The target is the probable endolytic peptidoglycan transglycosylase RlpA, from bacteria.

Target sequence: MTHPRSPGRATAVVALAAALAPSAALPARADGGGAPRSCIASWYGAPEEQLDGWPTASGEPFDPEAMTAASRDLPFGTRVRVTNAGTGDSVLVRINDRGPRDVRRCIDLTRGAFGEIAALRAGLLRVNLTPSLVR

Starting nanobody, numbered sequentially along the chain: QVQLQESGGGLVQAGGSLRLSCAASGYTFSFDTMGWYRQAPGKEREFVAAIFNDGGAYYADSVKGRFTISRDNAKNTVYLQMNSLKPEDTAVYYCAAQEPGTSDIFYWGQGTQVTVSS

Folding the sequences together gives this model.
Amino acid sequence: MTHPRSPGRATAVVALAAALAPSAALPARADGGGAPRSCIASWYGAPEEQLDGWPTASGEPFDPEAMTAASRDLPFGTRVRVTNAGTGDSVLVRINDRGPRDVRRCIDLTRGAFGEIAALRAGLLRVNLTPSLVR
Amino acid sequence: QVQLQESGGGLVQAGGSLRLSCAASGYTFSFDTMGWYRQAPGKEREFVAAIFNDGGAYYADSVKGRFTISRDNAKNTVYLQMNSLKPEDTAVYYCAAQEPGTSDIFYWGQGTQVTVSS
């Protein structure tokens, strides 16, 4: 059963339905302190892809300018600091999607998030991922 | 190679209904999500509706309550039932499909014209 990426319609959902497997279990809010993970980031949501509004894997509408990202394995809602390994610039993103498929990459940032830490034309970027600290 | 073929477009009077279909061929696995975009002359393409392989459906606000998306997973086909059509629904409707587990692999159909006359 693919989790019904159930609709972000607030709905109803859902939590009610005992299948009860919304990934509502955010990681413990104490995500702090994990060691940085070095890997390759890419980005998606170029204007010509025209993905605005398409539901991400978590069910929320894709917004290419939001500070969100795709990950194969991090729980939806996880916050990750993505740091450009070459410059030290960073952006905080929230995981709301799945991918990228190519295992040589670890995270696919929205256009807006990638643009905060590198020129979009770079396409790929060596980054360090740091789990969000609890607030 | 994956190909998406839309059908069911045409001319209809305001208040009428149409049902669009999109069949995927040339694939080796089921798509995770299938759906529809539309583009009116002079406008950017906009999201209409999408449905996950488990039946979860999503709609743009402008079509909620009037359009219903459904899919037949055995045929890898998605349908869009469009009721209470308005002239502003006039557009080319494009089918889209996304490979499982990826943020970056999409397939698009060629489009089918829907024209709603007043």

None of these binders has been made or tested, so all structures and binding effects are predictions.

## Design 1: position 103

The starting nanobody is the first template, meaning the best design so far. The substitution is S to P at position 103, in CDR3. The serine rests against target Y44 and D108, and hydrogen-bonds to D108 and the backbone of target R98.

This substitution likely disfavors complex formation, so the template stays. Proline keeps only the Y44 contact. It has neither a hydroxyl nor a backbone NH, and in this setting nothing seems to compensate for the lost hydrogen bonds.

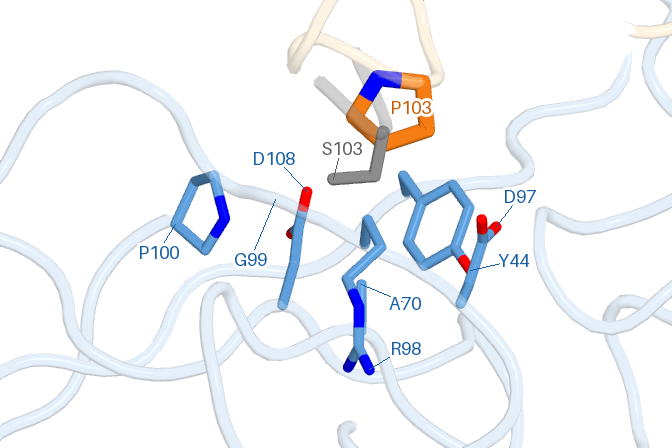
S to P at position 103 near target Y44, R98 and D108, with the old side chain gray, the new one orange and target residues blue. Throughout, dashed lines are the polar contacts of just the one model drawn; only those that persist from model to model count as bonds in the text.

## Design 2: position 99

Next comes E to W at position 99, where the CDR3 glutamate forms a salt bridge with target R101.

Under this substitution, predicted binding is worse, and E99 stays. The model cannot place the variant reliably. Trading a complementary charge for a bulky neutral ring is the probable cause.

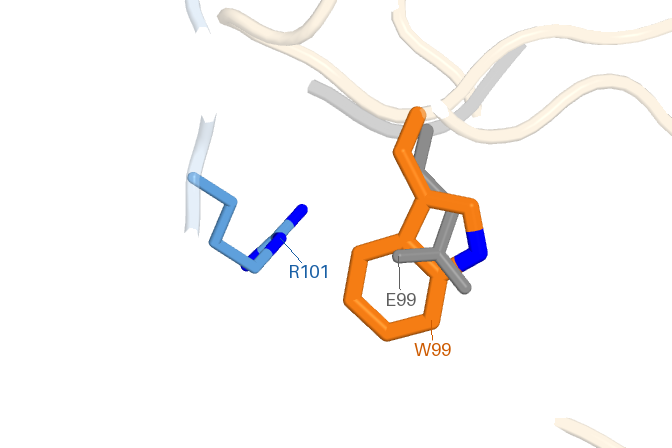
E to W at position 99, overlaid on the template's pose beside target R101.

## Design 3: position 34

This design changes M to W at position 34, a CDR1 residue that only grazes target W54.

Put simply, the binder is expected to stick much less tightly, and the template is unchanged. No dependable binding mode emerges. This side chain usually points into a nanobody's core, where tryptophan may distort the support for the binding loops.

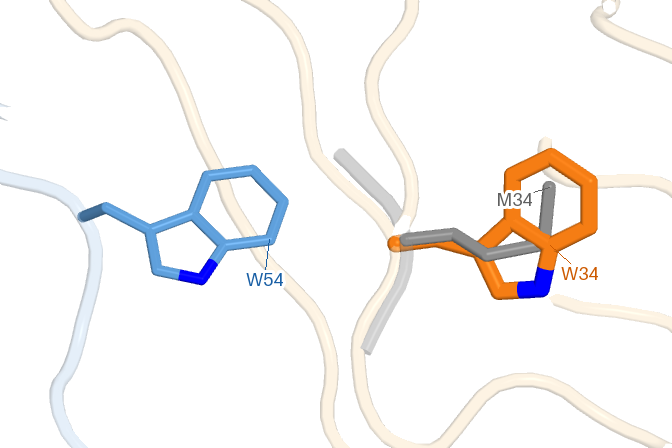
M to W at position 34, overlaid on the template's pose near target W54.

## Design 4: position 35

The substitution is G to Y at position 35, also in CDR1. The glycine lies just within reach of target W54.

Tyrosine likely disfavors complex formation strongly, so glycine stays. The variant's placement is uncertain. Having no side chain, glycine may leave room that the target's tryptophan needs.

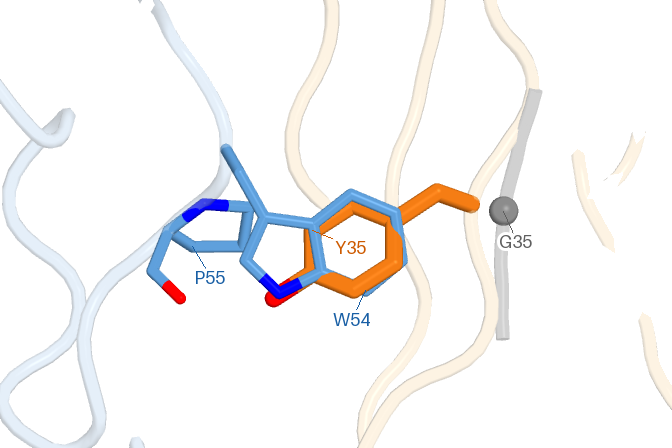
G to Y at position 35, overlaid on the template's pose with target W54 and P55.

## Design 5: position 54

Here the binder changes from D to L at position 54, in CDR2. The aspartate makes no consistent contact with the target.

With leucine, predicted binding is essentially unaffected, and the template is retained. Leucine finds no lasting partner either, which suggests that neither charge nor hydrophobicity matters much here.

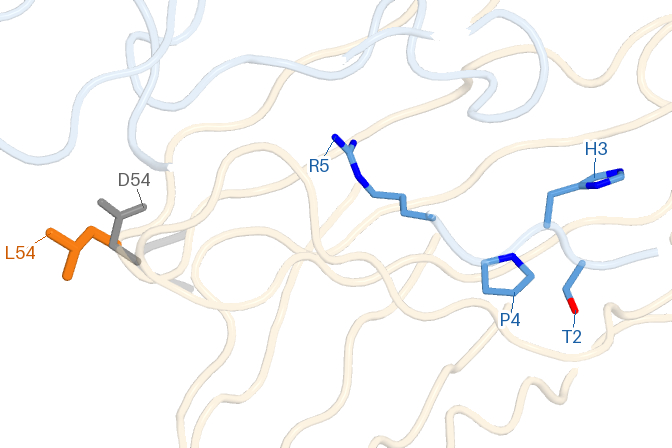
D to L at binder position 54, with target T2, H3, P4 and R5.

## Design 6: position 106

The substitution is F to L at position 106, where the CDR3 phenylalanine lies against target L51 and W54.

In short, the binder is predicted to stick more tightly, and this design becomes the template. Leucine keeps both partners while the surroundings adjust. Binder Y37 gains a hydrogen bond to the backbone of target D52, binder T102 meets target R101, and binder D104 meets target Y44. Binder S103 loses its backbone bond to target R98, and D104 loses a salt bridge to target R105. A smaller hydrophobic side chain may let the neighboring residues settle more comfortably.

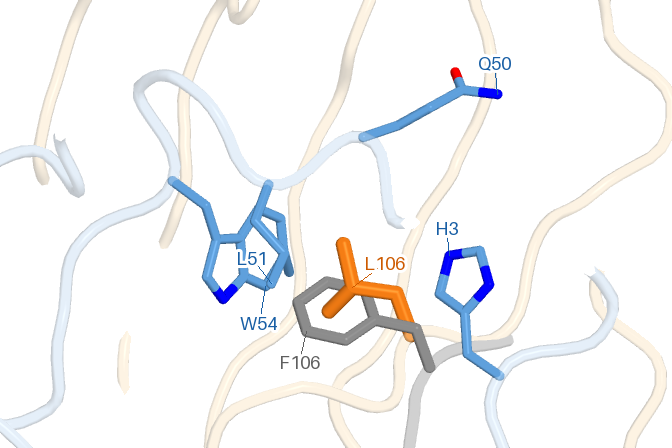
F to L at position 106 near target Q50, L51 and W54, with the earlier binder overlaid on the new pose.

## Design 7: position 35

On the L106 template, the change is G to V at position 35, where glycine has only a glancing contact with target W54.

Valine likely disfavors complex formation by a wide margin and is dropped. As with tyrosine, the model finds no convincing complex. Even a modest branched side chain seems too much for the space beside W54.

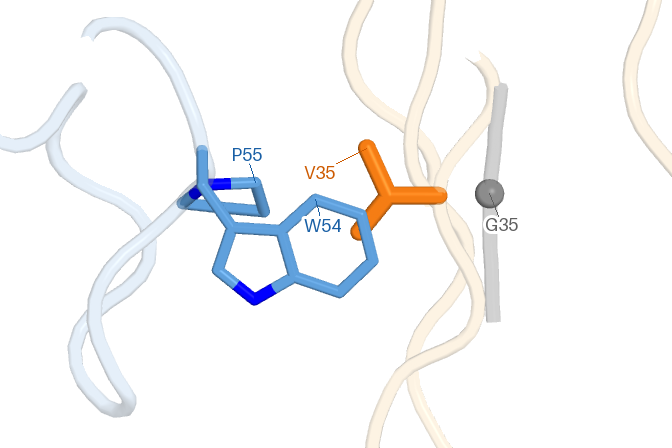
G to V at position 35, overlaid on the template's pose with target W54 and P55.

## Design 8: position 105

This design changes I to M at position 105, a CDR3 residue with no persistent target contact.

Under this substitution, computed binding is much worse, so I105 stays. Methionine also makes no lasting contact, leaving the loss unexplained by the interface. Isoleucine's branched shape may help set the loop's conformation.

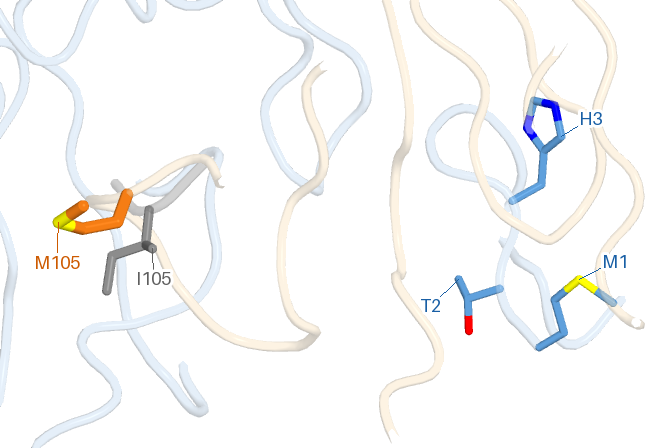
I to M at position 105, with target M1, T2 and H3.

## Design 9: position 107

The substitution is Y to G at position 107, at the end of CDR3. The tyrosine does not consistently touch the target.

Put plainly, the binder is expected to hold on far less tightly, and the template stands. The variant has no trustworthy placement. No direct contact accounts for this, though tyrosine may support the loop from within the binder.

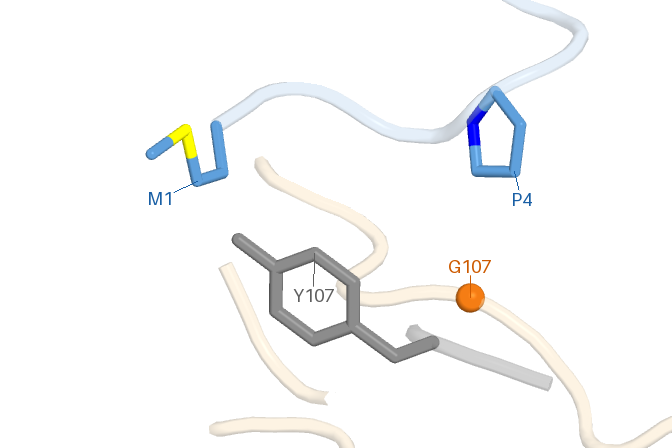
Y to G at position 107, overlaid on the template's pose with target M1 and P4.

## Design 10: position 107

Now the change is Y to F at position 107, removing only the hydroxyl from the same noncontacting tyrosine.

This likely disfavors complex formation strongly, so Y107 stays. Phenylalanine does not engage the target, but the binder moves and its Y37 loses the hydrogen bond to target D52. The ring alone appears insufficient, and the hydroxyl may help hold CDR3 in place.

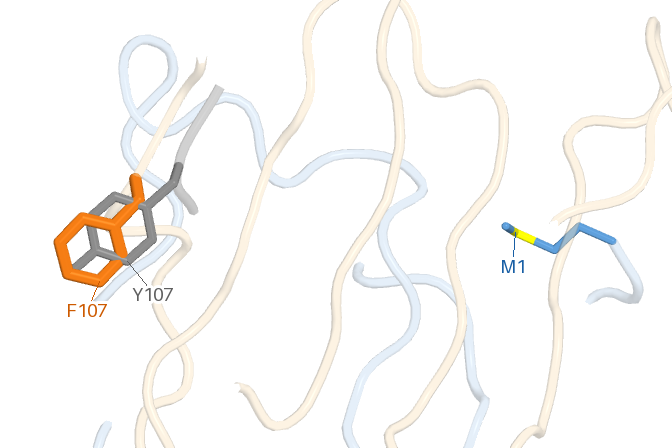
Y to F at position 107, with target M1.

## Design 11: position 105

The substitution is I to W at position 105, where isoleucine has no regular partner on the target.

With tryptophan, predicted binding is much worse, and the template is kept. The large ring gains no stable contact. Together with methionine, this suggests that the position needs a particular shape rather than just hydrophobicity, although the contacts do not reveal why.

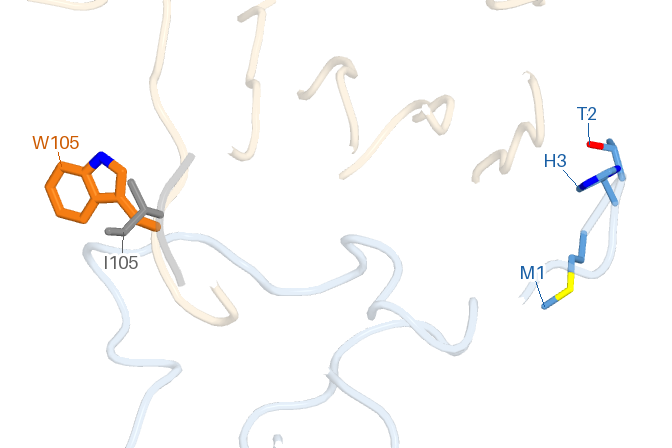
I to W at position 105, with target M1, T2 and H3.

## Design 12: position 104

This design changes D to E at position 104. The CDR3 aspartate leans on target Y44 and sits near the like charges of target E49 and D108.

Simply put, the binder is predicted to stick far less tightly, so D104 stays. Glutamate loses the Y44 contact and the binder repositions. Binder E99 and T102 no longer nestle against target R101, and binder Y37 loses its bond to target D52 while gaining contact with target Q50. The charge is unchanged, so the extra length is probably what fits poorly.

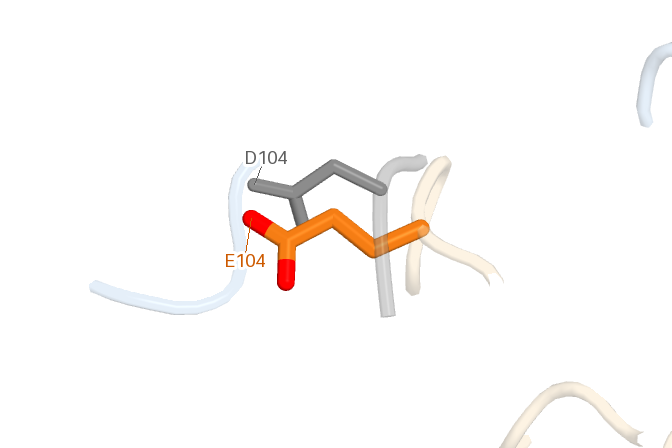
D to E at position 104, with the earlier binder overlaid on the new pose and no target residue near enough to draw.

## Design 13: position 33

The substitution is T to S at position 33, where the CDR1 threonine presses against target W54.

Serine likely disfavors complex formation strongly and is not carried forward. The model cannot settle on a complex. Serine keeps the hydroxyl but lacks the methyl group, which may be needed for a snug fit against the tryptophan.

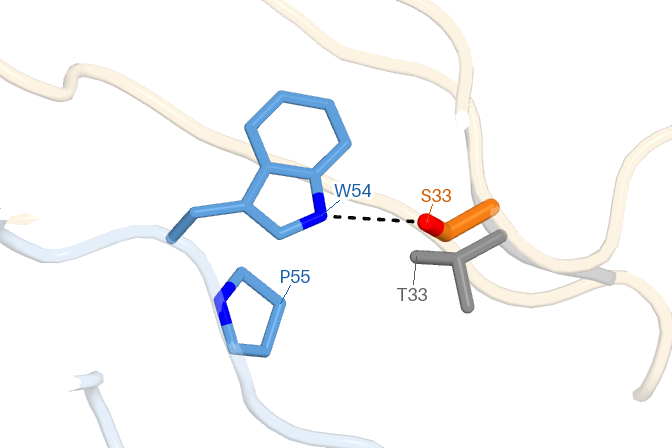
T to S at position 33, with target W54 and P55.

## Design 14: position 58

Next is Y to F at position 58, in CDR2. The tyrosine lies over target P55 and G59.

Under this substitution, predicted binding is better, and the template now carries F58 and L106. Phenylalanine keeps the same contacts, so they do not explain the gain. Possibly the ring does the useful work, while the hydroxyl costs energy to strip of water.

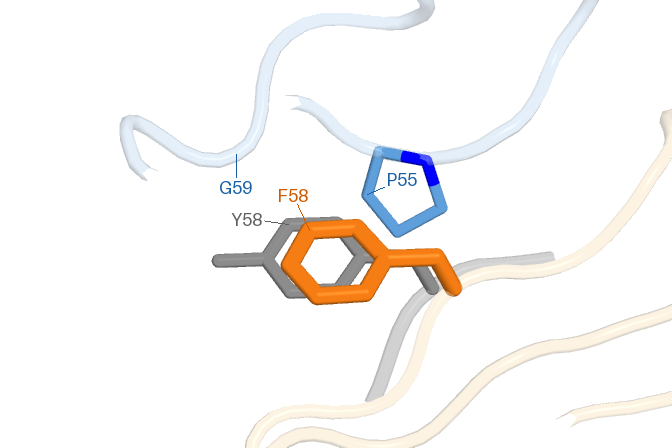
Y to F at position 58, with target P55 and G59.

## Design 15: position 58

The change is F to L at position 58, replacing the ring that covers target P55 and G59.

In plain terms, the binder is expected to stick much less tightly, and F58 stays. No reliable arrangement is found. Flat aromatic rings pair well with proline and glycine, and branched leucine probably cannot provide the same surface.

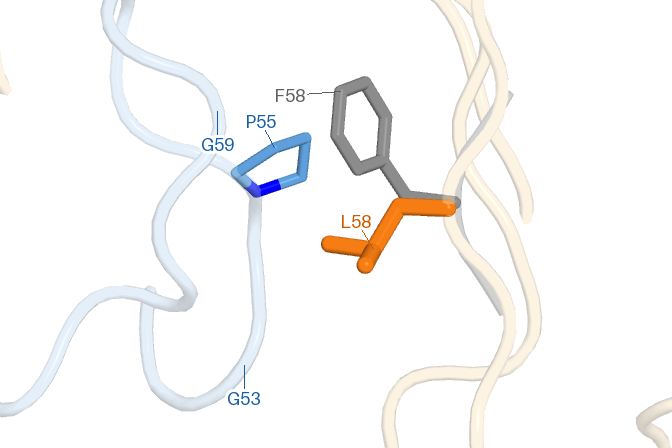
F to L at position 58, overlaid on the template's pose with target G53, P55 and G59.

## Design 16: position 103

The substitution is S to P at position 103, now alongside F58 and L106. In this template's model, serine touches target Y44 and hydrogen-bonds to target D108 and, once more, the backbone of target R98.

Here proline likely favors complex formation, and the design becomes the template. Proline gives up the hydrogen bonds but contacts target A70 as well as Y44, while binder E99 loses some packing against target R101. Added nonpolar contact and a stiffer loop may now outweigh the losses. The same substitution fared worse in design 1, so its predicted value depends on the background, though the separate roles of F58 and L106 are not isolated.

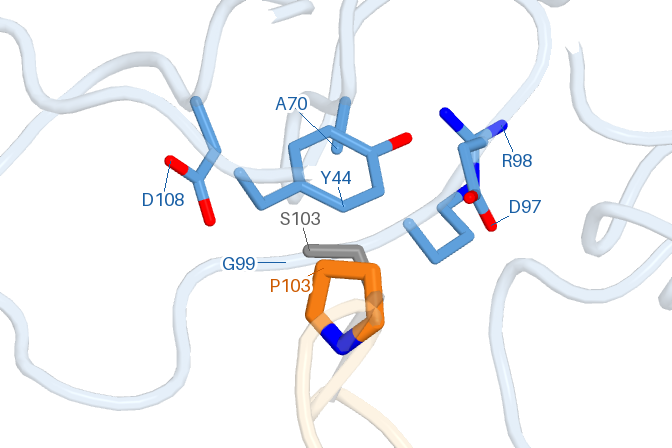
S to P at position 103 near target Y44, A70, R98 and D108, with the earlier binder overlaid on the new pose.

## Design 17: position 103

This design changes P to K at position 103, where proline sits against target Y44 and A70.

With lysine, computed binding is much worse, so P103 stays. Lysine keeps both contacts and adds a salt bridge to target D108, but the binder shifts. Binder G101 loses its backbone bond to target R101, and binder D104 leaves target Y44. The long side chain seems to gain its charge pair at the expense of the loop's overall fit.

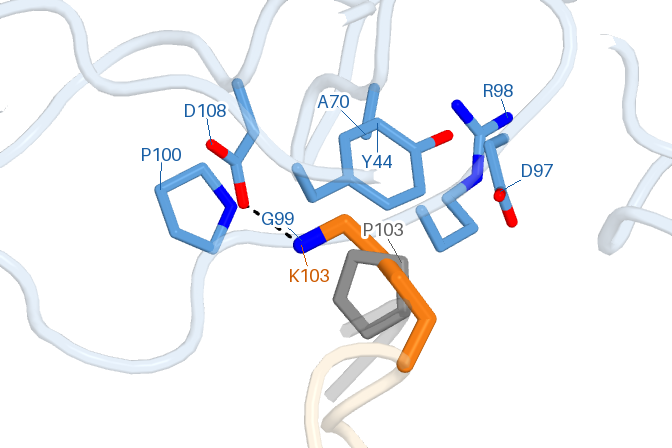
P to K at position 103, with target Y44, A70 and D108.

## Design 18: position 32

The substitution is D to E at position 32, a CDR1 residue without a consistent target contact.

Put simply, the binder is predicted to stick about as tightly as before, and the template is retained. Glutamate also stays unengaged, so the extra length seems to matter little.

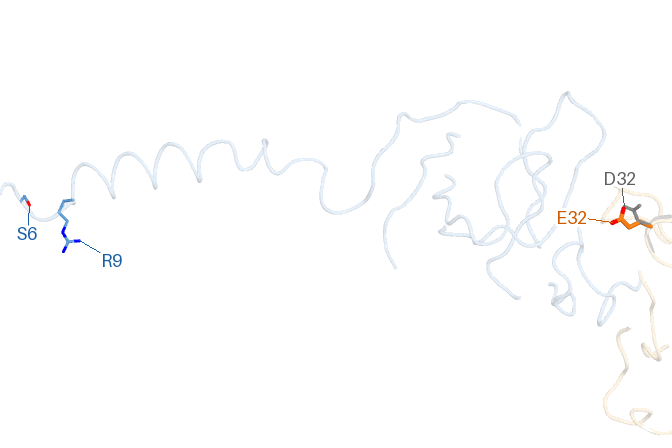
D to E at position 32, with target S6 and R9.

## What this target wants from a binder

The best design overall is design 16, combining F to L at position 106, Y to F at position 58 and S to P at position 103. Its modelled interface is confident, and it is predicted to bind far better than the starting nanobody.

Final sequence: QVQLQESGGGLVQAGGSLRLSCAASGYTFSFDTMGWYRQAPGKEREFVAAIFNDGGAFYADSVKGRFTISRDNAKNTVYLQMNSLKPEDTAVYYCAAQEPGTPDILYWGQGTQVTVSS

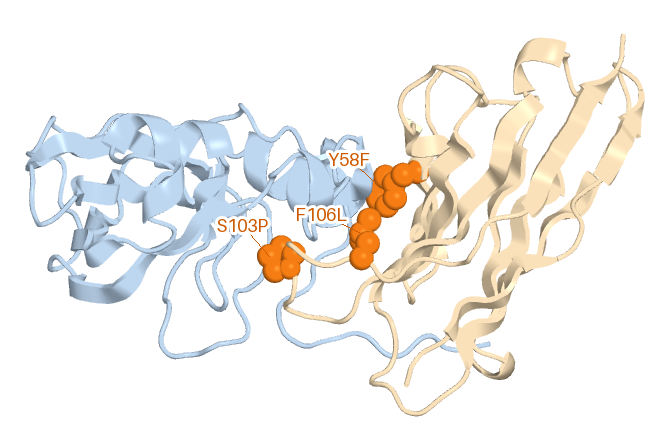
The final complex, with the target pale blue, the binder pale orange and the side chains that differ from the start as orange spheres.

The predictions favor a close fit around target W54 and P55. Binder T33, Y37, F47, A50, A96, Q98 and L106 surround W54, with Q98 hydrogen-bonding to it and Y37 to the nearby target backbone. Of the residues tried, the preferred ones are threonine at binder position 33, glycine at 35 and leucine at 106. Binder F52 and F58 cover target P55 and G59, and position 58 does best with an aromatic ring lacking a hydroxyl.

In CDR3, the predictions favor an acidic residue at binder position 99 and a loop backbone that hydrogen-bonds to target R101. They also favor the short aspartate at 104 beside target Y44 and, once F58 and L106 are present, proline at 103 against target Y44 and A70.

The models argue against added bulk at binder positions 34 and 35, lysine at 103, glutamate at 104 and leucine at 58. Binder positions 32 and 54 tolerate the substitutions tried, but I105 and Y107 are best kept, even though neither consistently touches the target.